# Design review: a nanobody against a RelE family toxin

## The starting design and how it sits

The target is a type II toxin-antitoxin system RelE family toxin from Pseudomonadota; the sequence shown may be one domain of it.

Target sequence: MSRSDRFRIAEKLEQLGRNPDDSSLDIKKLEGEPYFRLRVGNWRIIFERHDVVKIIAVEKIKPRGDAYK

The binder is a nanobody. Residues in both chains are numbered sequentially along the sequences shown, not by an antibody scheme.

Starting design: QVQLQESGGGLVQAGGSLRLSCAASEHGVPLQLMGWFRQAPGKEREFVAAIRRDGGSTYYADSVKGRFTISRDNAKRTQYLQMSSLKPEDTAVYYCAASLIAYGPIEEESFPYWGQGTQVTVSS

In silico complex, binder last:
């Protein structure tokens, strides 16, 4: 994860913490699970929201069909 | 924006102890990674210790293992560095660092947030 990606993720997570319903954030509820996904560029942040936001996972989004992997 | 404030630095004789504290401002997402770095005059900033929120896993530089203990109080958004058996080589400005995520290796680039630093001076 690059330094600039870490900074962008931090900025978006600060926005999420201030208002989890901020329409400018790329959020989807994960079907069949109590989790949400925030997308930041090529990254996904998996979180849950009850009384507070709790980060569950951070994942890099990979193109489908990447034969080099 | 997450703001970090260190305290507890000072002058101590070799063999002595100090406890550093670092408090984070409220930010709506719990800090997943907190840590300490230090920079001695004329040297590069180096890793000292880190602690994760979940599970409380701790990480230490080899130079401080067995002498320093990192801990955190999640309700107060505060981390602590208990320093014991201090040596003149421990003299440095100590920086608090934090991240809203924990991803990959723990290194300086893992931390977007930094305090202003607190001076620790160990006299022989």
């Amino acid at each position: 994860m690059s330094r600039s990606d870490r900074f962008r993720i931090a900025e978006k997570l600060e926005q999420l913490g201030r208002n989890p319903d901020d329409s400018s954030l790329d959020i989807k509820k994960l079907e069949g699970e109590p989790y949400f996904r925030l997308r930041v560029g090529n990254w996904r942040i998996i979180f849950e929201r009850h009384d507070v936001v709790k980060i569950i996972a951070v994942e890099k989004i990979k193109p489908r069909g990447d034969a080099y992997k | 924006q997450v703001q970090l404030q260190e305290s507890g630095g000072g002058l101590v004789q070799a063999g002595g102890s100090l406890r550093l504290s670092c408090a984070a401002s409220e930010h709506g997402v719990p800090l997943q990674l907190m840590g300490w770095f230090r920079q001695a005059p004329g040297k590069e900033r180096e890793f000292v210790a880190a602690i994760r929120r979940d599970g409380g896993s701790t990480y230490y530089a080899d130079s401080v293992k067995g002498r320093f203990t990192i801990s955190r109080d999640n309700a107060k958004r505060t981390q602590y560095l208990q320093m014991s058996s201090l040596k003149p080589e421990d003299t440095a400005v100590y920086y608090c660092a934090a991240s809203l995520i924990a991803y990959g290796p723990i290194e300086e680039e893992s931390f977007p947030y930094w305090g202003q630093g607190t001076q620790v001076t160990v006299s022989s």

Every structure here is a model, and every stated effect on binding comes from a computed interface score, not from an experiment.

In the model, the third binding loop (CDR3) does most of the work. The binder's Ile101 and Tyr103 cover a greasy patch around the target's Met1, Ile9, Trp43 and Val58. Backbone hydrogen bonds from Tyr103 and Glu109 reach the target's Arg6. Leu100 touches the target's Leu13, Pro112 rests on Ala10, and Tyr113 contacts Ala10 and hydrogen-bonds to Glu14. In the first loop (CDR1), Val29 and Gln32 lie against the target's strand residues Val53 and Ile55.

## Glycine 28 to arginine, with tyrosine 113 to arginine

This pair of swaps is predicted to be very harmful, so the best design so far remained the starting one. Gly28, in CDR1, had only light contact with the target's Gly17 and Val53, while Tyr113 held Ala10 and Glu14. The model gave no trustworthy placement for either arginine, and the pair cannot say which one did the damage.

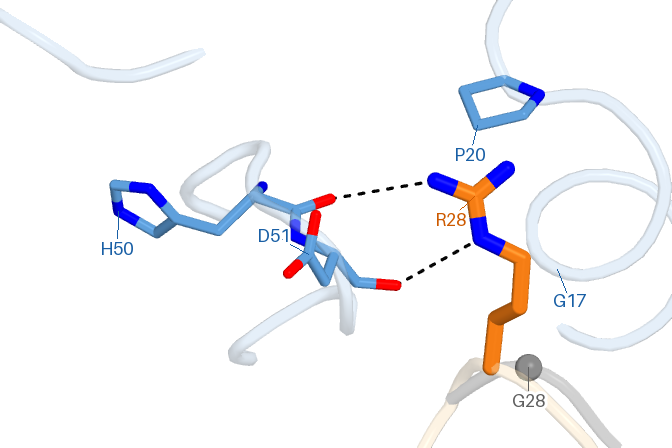
Glycine 28 to arginine, near the target's Gly17, Pro20, His50 and Asp51; old side chain gray, new one orange, target residues blue. Only one of the repeated predictions is pictured each time, with dashes for its possible hydrogen bonds; the text follows the consensus of the predictions, so the two can differ.

## Leucine 31 to phenylalanine

Computed binding went down sharply with this single CDR1 swap, and it was dropped. Leu31 had no lasting contact with the target, and the phenylalanine could not be placed reliably. The contacts do not explain the size of the loss.

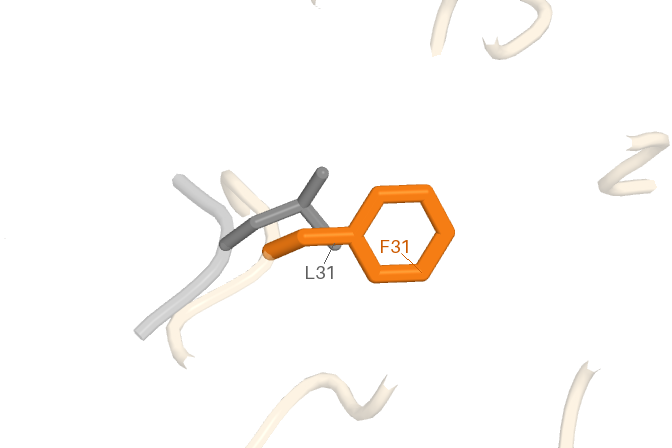
Leucine 31 to phenylalanine, with no target residue close enough to be drawn.

## Leucine 31 to phenylalanine, with tyrosine 113 to arginine

Together these swaps are predicted to be very harmful, and the best design so far was kept. Tyr113's contacts with the target's Ala10 and Glu14 could not be traced in the new model. Since the phenylalanine was already harmful alone, this result says little about the arginine.

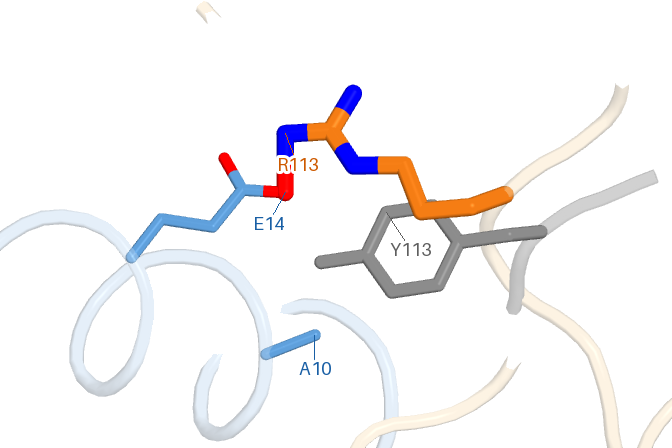
Tyrosine 113 to arginine, beside the target's Ala10 and Glu14.

## Aspartate 54 to lysine, with tyrosine 103 to isoleucine

Computed binding fell a long way, and neither swap was carried forward. Asp54, in the second loop (CDR2), lightly touched the target's Lys54. Tyr103 sat on Met1, Trp43 and Val58. No dependable pose came back. A lysine facing a lysine may repel, and isoleucine gives up an aromatic ring, but the pair does not separate the two effects.

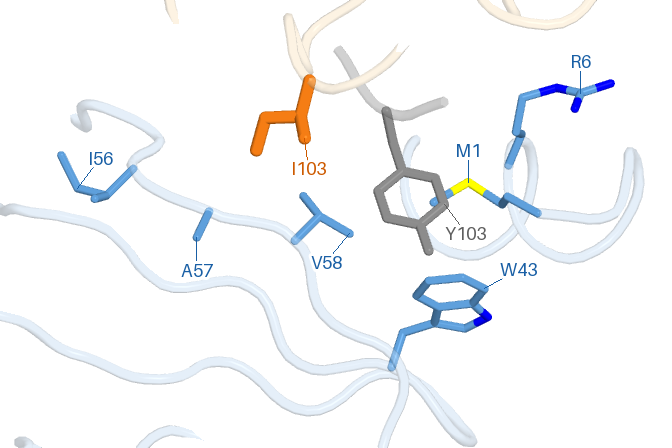
Tyrosine 103 to isoleucine, among the target's Met1, Arg6, Trp43, Ile56, Ala57 and Val58.

## Proline 30 to tryptophan, with tyrosine 103 to phenylalanine

This combination is also predicted to be very harmful, leaving the best design so far unchanged. Pro30, in CDR1, only grazed the target's Val53, and the large tryptophan may have been hard to fit there. Phenylalanine keeps the ring of Tyr103, but with no reliable pose its own effect stays unknown.

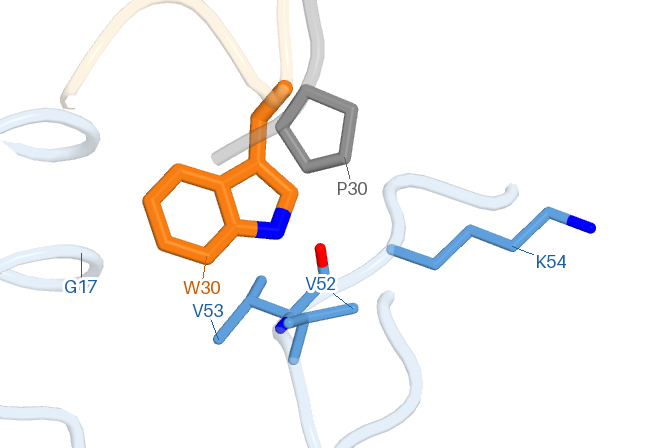
Proline 30 to tryptophan, laid onto the earlier design's pose, near the target's Gly17, Val52, Val53 and Lys54.

## Valine 29 to tryptophan, with proline 30 to isoleucine

With these neighboring CDR1 swaps, computed binding dropped steeply, and both were set aside. Val29 had nestled against the target's Val53 and Ile55. Tryptophan is much larger than valine and may not fit that space, though the isoleucine could have contributed. The new contacts were too uncertain to read.

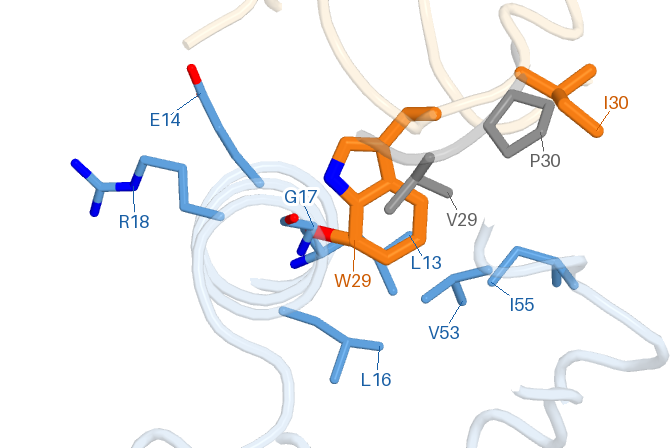
Valine 29 to tryptophan and proline 30 to isoleucine, near the target's Leu13, Glu14, Leu16, Gly17, Arg18, Val53 and Ile55.

## Glycine 28 to arginine

Tested alone, this swap is predicted to be harmful, and the best design so far stood. The pose was readable this time: Arg28 lay against the target's Gly17, where glycine had made only slight contact. The added contact did not pay, perhaps because it brought positive charge close to the target's own Arg18.

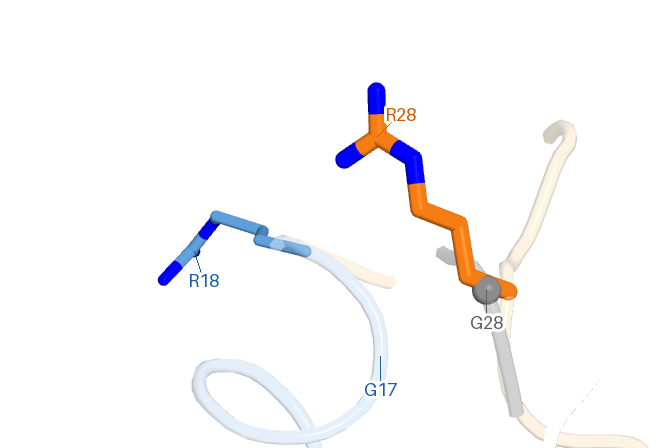
Glycine 28 to arginine, beside the target's Gly17 and Arg18.

## Histidine 27 to tyrosine, with aspartate 54 to glutamine

Computed binding went down heavily, and neither swap was kept. Both original residues touched the target only lightly, His27 at Gly17 and Asp54 at Lys54. Those contacts do not account for so large a loss, and the new model was too uncertain to help.

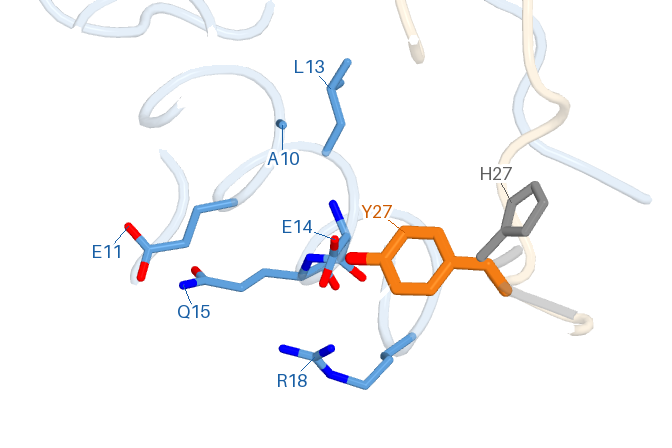
Histidine 27 to tyrosine, laid onto the earlier design's pose, near the target's Ala10, Glu11, Leu13, Glu14, Gln15 and Arg18.

## Proline 112 to leucine

This CDR3 swap is predicted to be harmful, and it went no further. Pro112 had rested on the target's Ala10; Leu112 moved to Arg6 instead. Tyr103 lost its backbone hydrogen bond to Arg6, and Tyr113 lost its contact with Ala10. A greasy side chain beside a charged arginine is probably a poor match.

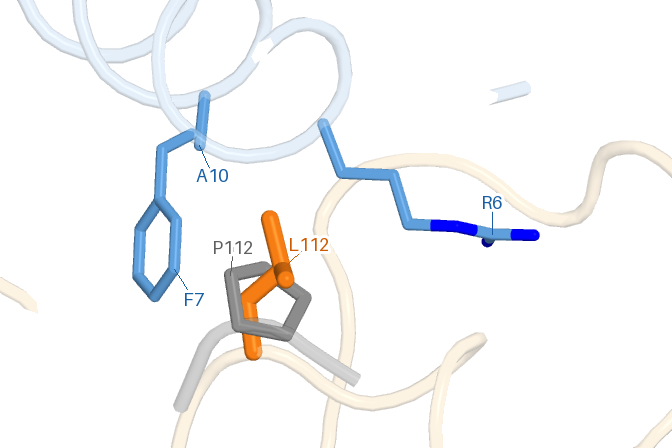
Proline 112 to leucine, near the target's Arg6, Phe7 and Ala10.

## Aspartate 54 to serine, with proline 112 to glutamate

These swaps are predicted to be harmless, with computed binding about level, so the best design so far was retained. Glu112 formed a salt bridge with the target's Arg6 and also touched Phe7 and Ala10, as opposite charges would allow. Against that, Tyr113 lost Ala10, and Ser54 had no steady contact.

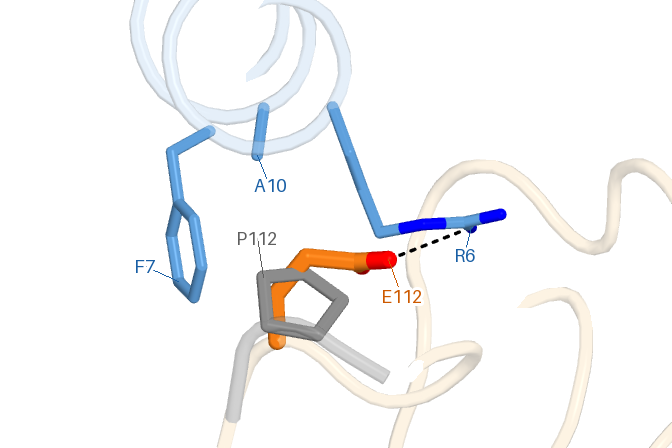
Proline 112 to glutamate, near the target's Arg6, Phe7 and Ala10.

## Aspartate 54 to glutamate, with tyrosine 113 to tryptophan

Computed binding fell sharply, and the pair was rejected. Tyr113 had both touched and hydrogen-bonded to the target's Glu14. Tryptophan is bulkier and lacks tyrosine's hydroxyl, which may have cost that contact, but no firm pose confirms it. The glutamate's share is unknown.

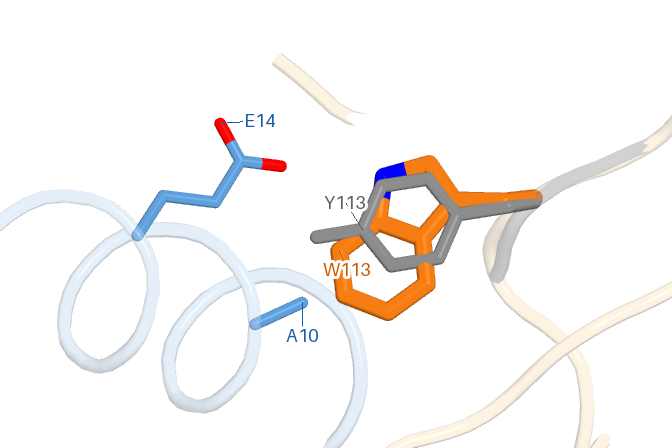
Tyrosine 113 to tryptophan, laid onto the earlier design's pose, near the target's Ala10 and Glu14.

## Isoleucine 101 to proline

On its own, this swap is predicted to be very harmful, and the best design so far did not change. Ile101 had filled a greasy pocket formed by the target's Met1, Ile9 and Val58. Proline is smaller and stiffens the backbone, so it probably could not fill the same space. The new pose was not reliable.

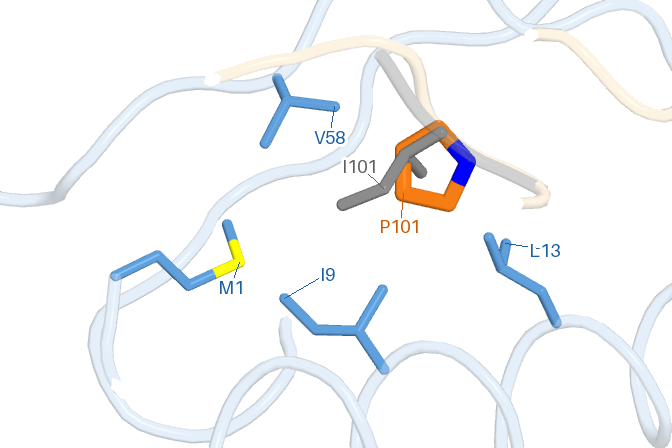
Isoleucine 101 to proline, laid onto the earlier design's pose, near the target's Met1, Ile9, Leu13 and Val58.

## Leucine 100 to tyrosine, with tyrosine 113 to arginine

This pair is predicted to be very helpful, and it became the best design so far. Tyr100 kept Leu13, added Ala10 and Glu14, and hydrogen-bonded to Glu14. Arg113 exchanged the old tyrosine contacts for a salt bridge with Glu14. One acidic residue thus gained both a polar and a charged partner, a plausible reason for the gain, though the swaps were not tested apart.

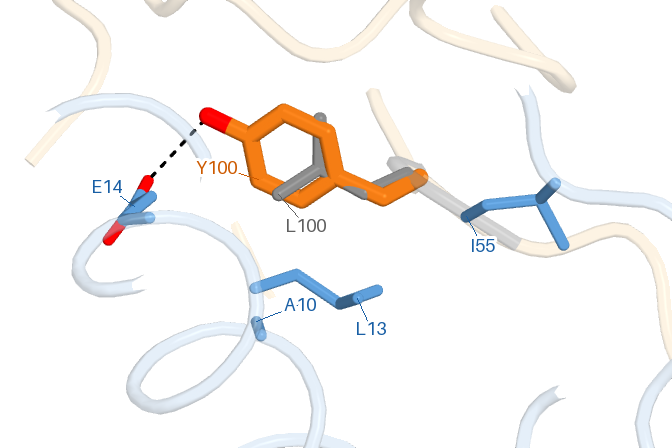
Leucine 100 to tyrosine, near the target's Ala10, Leu13, Glu14 and Ile55.

## Proline 30 to valine

Alone on the new background, this swap is predicted to be helpful, and it was carried forward. Val30 paired backbone to backbone with the target's Val53 and touched Lys54. Nearby, Gln32 hydrogen-bonded to the backbone of Ile55, and Asp54 formed a salt bridge with Lys54. Valine lacks proline's ring, which may have let the backbone pair with the strand. One drawback was the binder's Arg53, now close to the like-charged Lys54.

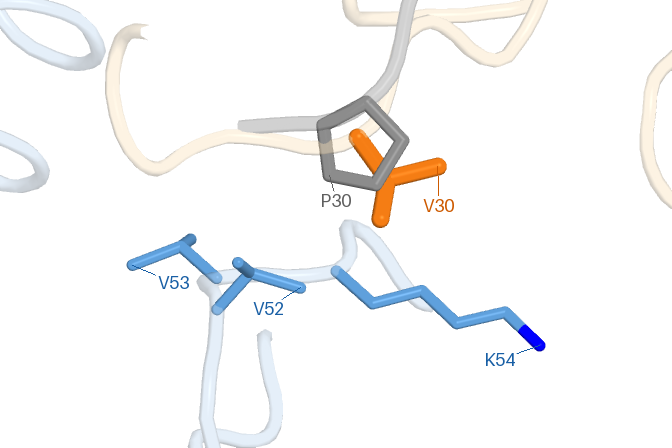
Proline 30 to valine, near the target's Val52, Val53 and Lys54.

## Proline 112 to aspartate

Computed binding went down sharply, and proline stayed. In this background Pro112 touched the target's Phe7 and Ala10; Asp112 kept only Ala10. It formed no salt bridge with Arg6, perhaps because aspartate is shorter than glutamate. Val2 also lost its backbone hydrogen bond to Glu14.

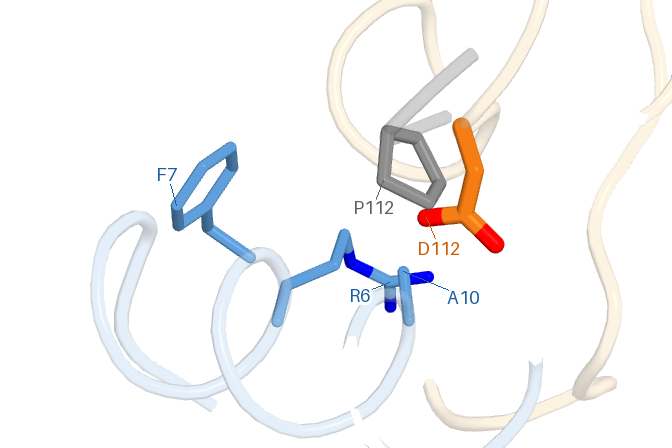
Proline 112 to aspartate, near the target's Arg6, Phe7 and Ala10.

## Glycine 28 to tyrosine, with arginine 53 to glutamate

Together these swaps are predicted to be helpful, and both joined the best design so far. Tyr28 lay against the target's Gly17 and Arg18, and the binder shifted so that Tyr28 and Val30 paired with the backbone of Ile56. Glu53 made no steady contact, but it removed the like charge near Lys54. An uncharged aromatic ring probably suits Arg18 better than another arginine would, though the pair leaves the credit shared.

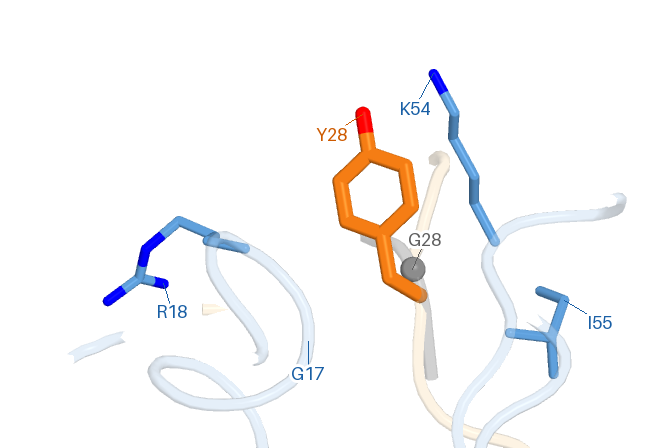
Glycine 28 to tyrosine, with the old binder laid onto the new pose, near the target's Gly17, Arg18, Lys54 and Ile55.

## Phenylalanine 111 to methionine, with arginine 113 to lysine

This pair is predicted to be very harmful, and neither swap was kept. Lys113 held the salt bridge with the target's Glu14, and Met111 touched Phe7 slightly. Ile101 lost Val58, and Tyr28 lost Arg18. These changes do not clearly explain so large a drop.

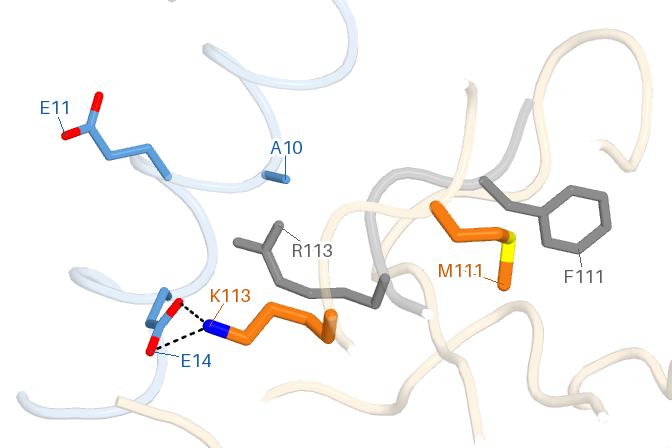
Arginine 113 to lysine and phenylalanine 111 to methionine, near the target's Ala10, Glu11 and Glu14.

## The best design overall

The best design overall carried tyrosine 28, valine 30, glutamate 53, tyrosine 100 and arginine 113, and its computed binding was far better than the starting design's.

Final design: QVQLQESGGGLVQAGGSLRLSCAASEHYVVLQLMGWFRQAPGKEREFVAAIREDGGSTYYADSVKGRFTISRDNAKRTQYLQMSSLKPEDTAVYYCAASYIAYGPIEEESFPRWGQGTQVTVSS

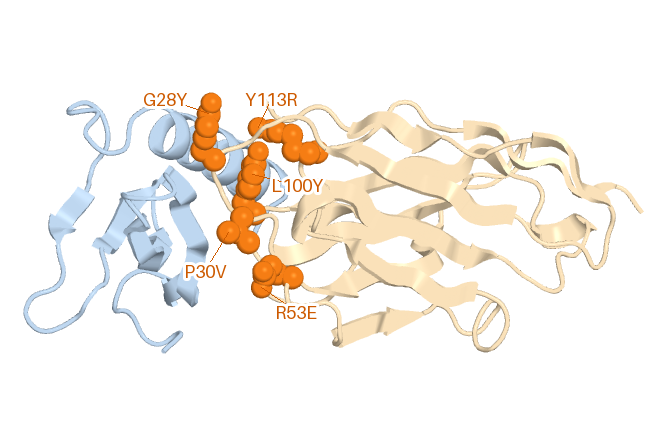
The whole final complex, target pale blue and binder pale orange, with the side chains that differ from the start as orange spheres.

## What this target wants from a binder

The predictions favor a CDR3 that fills the greasy patch around the target's Met1, Ile9, Trp43, Val58 and Ile61. Position 101 favors isoleucine over proline. Tyrosine 103 is best left alone, although its replacements were only tried alongside other swaps.

The target's Glu14 favors polar and positively charged partners: tyrosine at 100 and arginine at 113, supported as a pair. Lysine at 113 kept the salt bridge but came with a large predicted loss, shared with the change at 111.

Position 112 favors a compact proline on Phe7 and Ala10. Leucine and aspartate are predicted to be harmful there, while glutamate, tried with another swap, was merely neutral.

Along the target's edge strand, valine at 30 is favored. At 28, tyrosine looks suitable beside Arg18 and arginine does not. Positive charge near Lys54 is best avoided, an inference from paired swaps. Leucine 31 should stay, even though its contacts do not show why.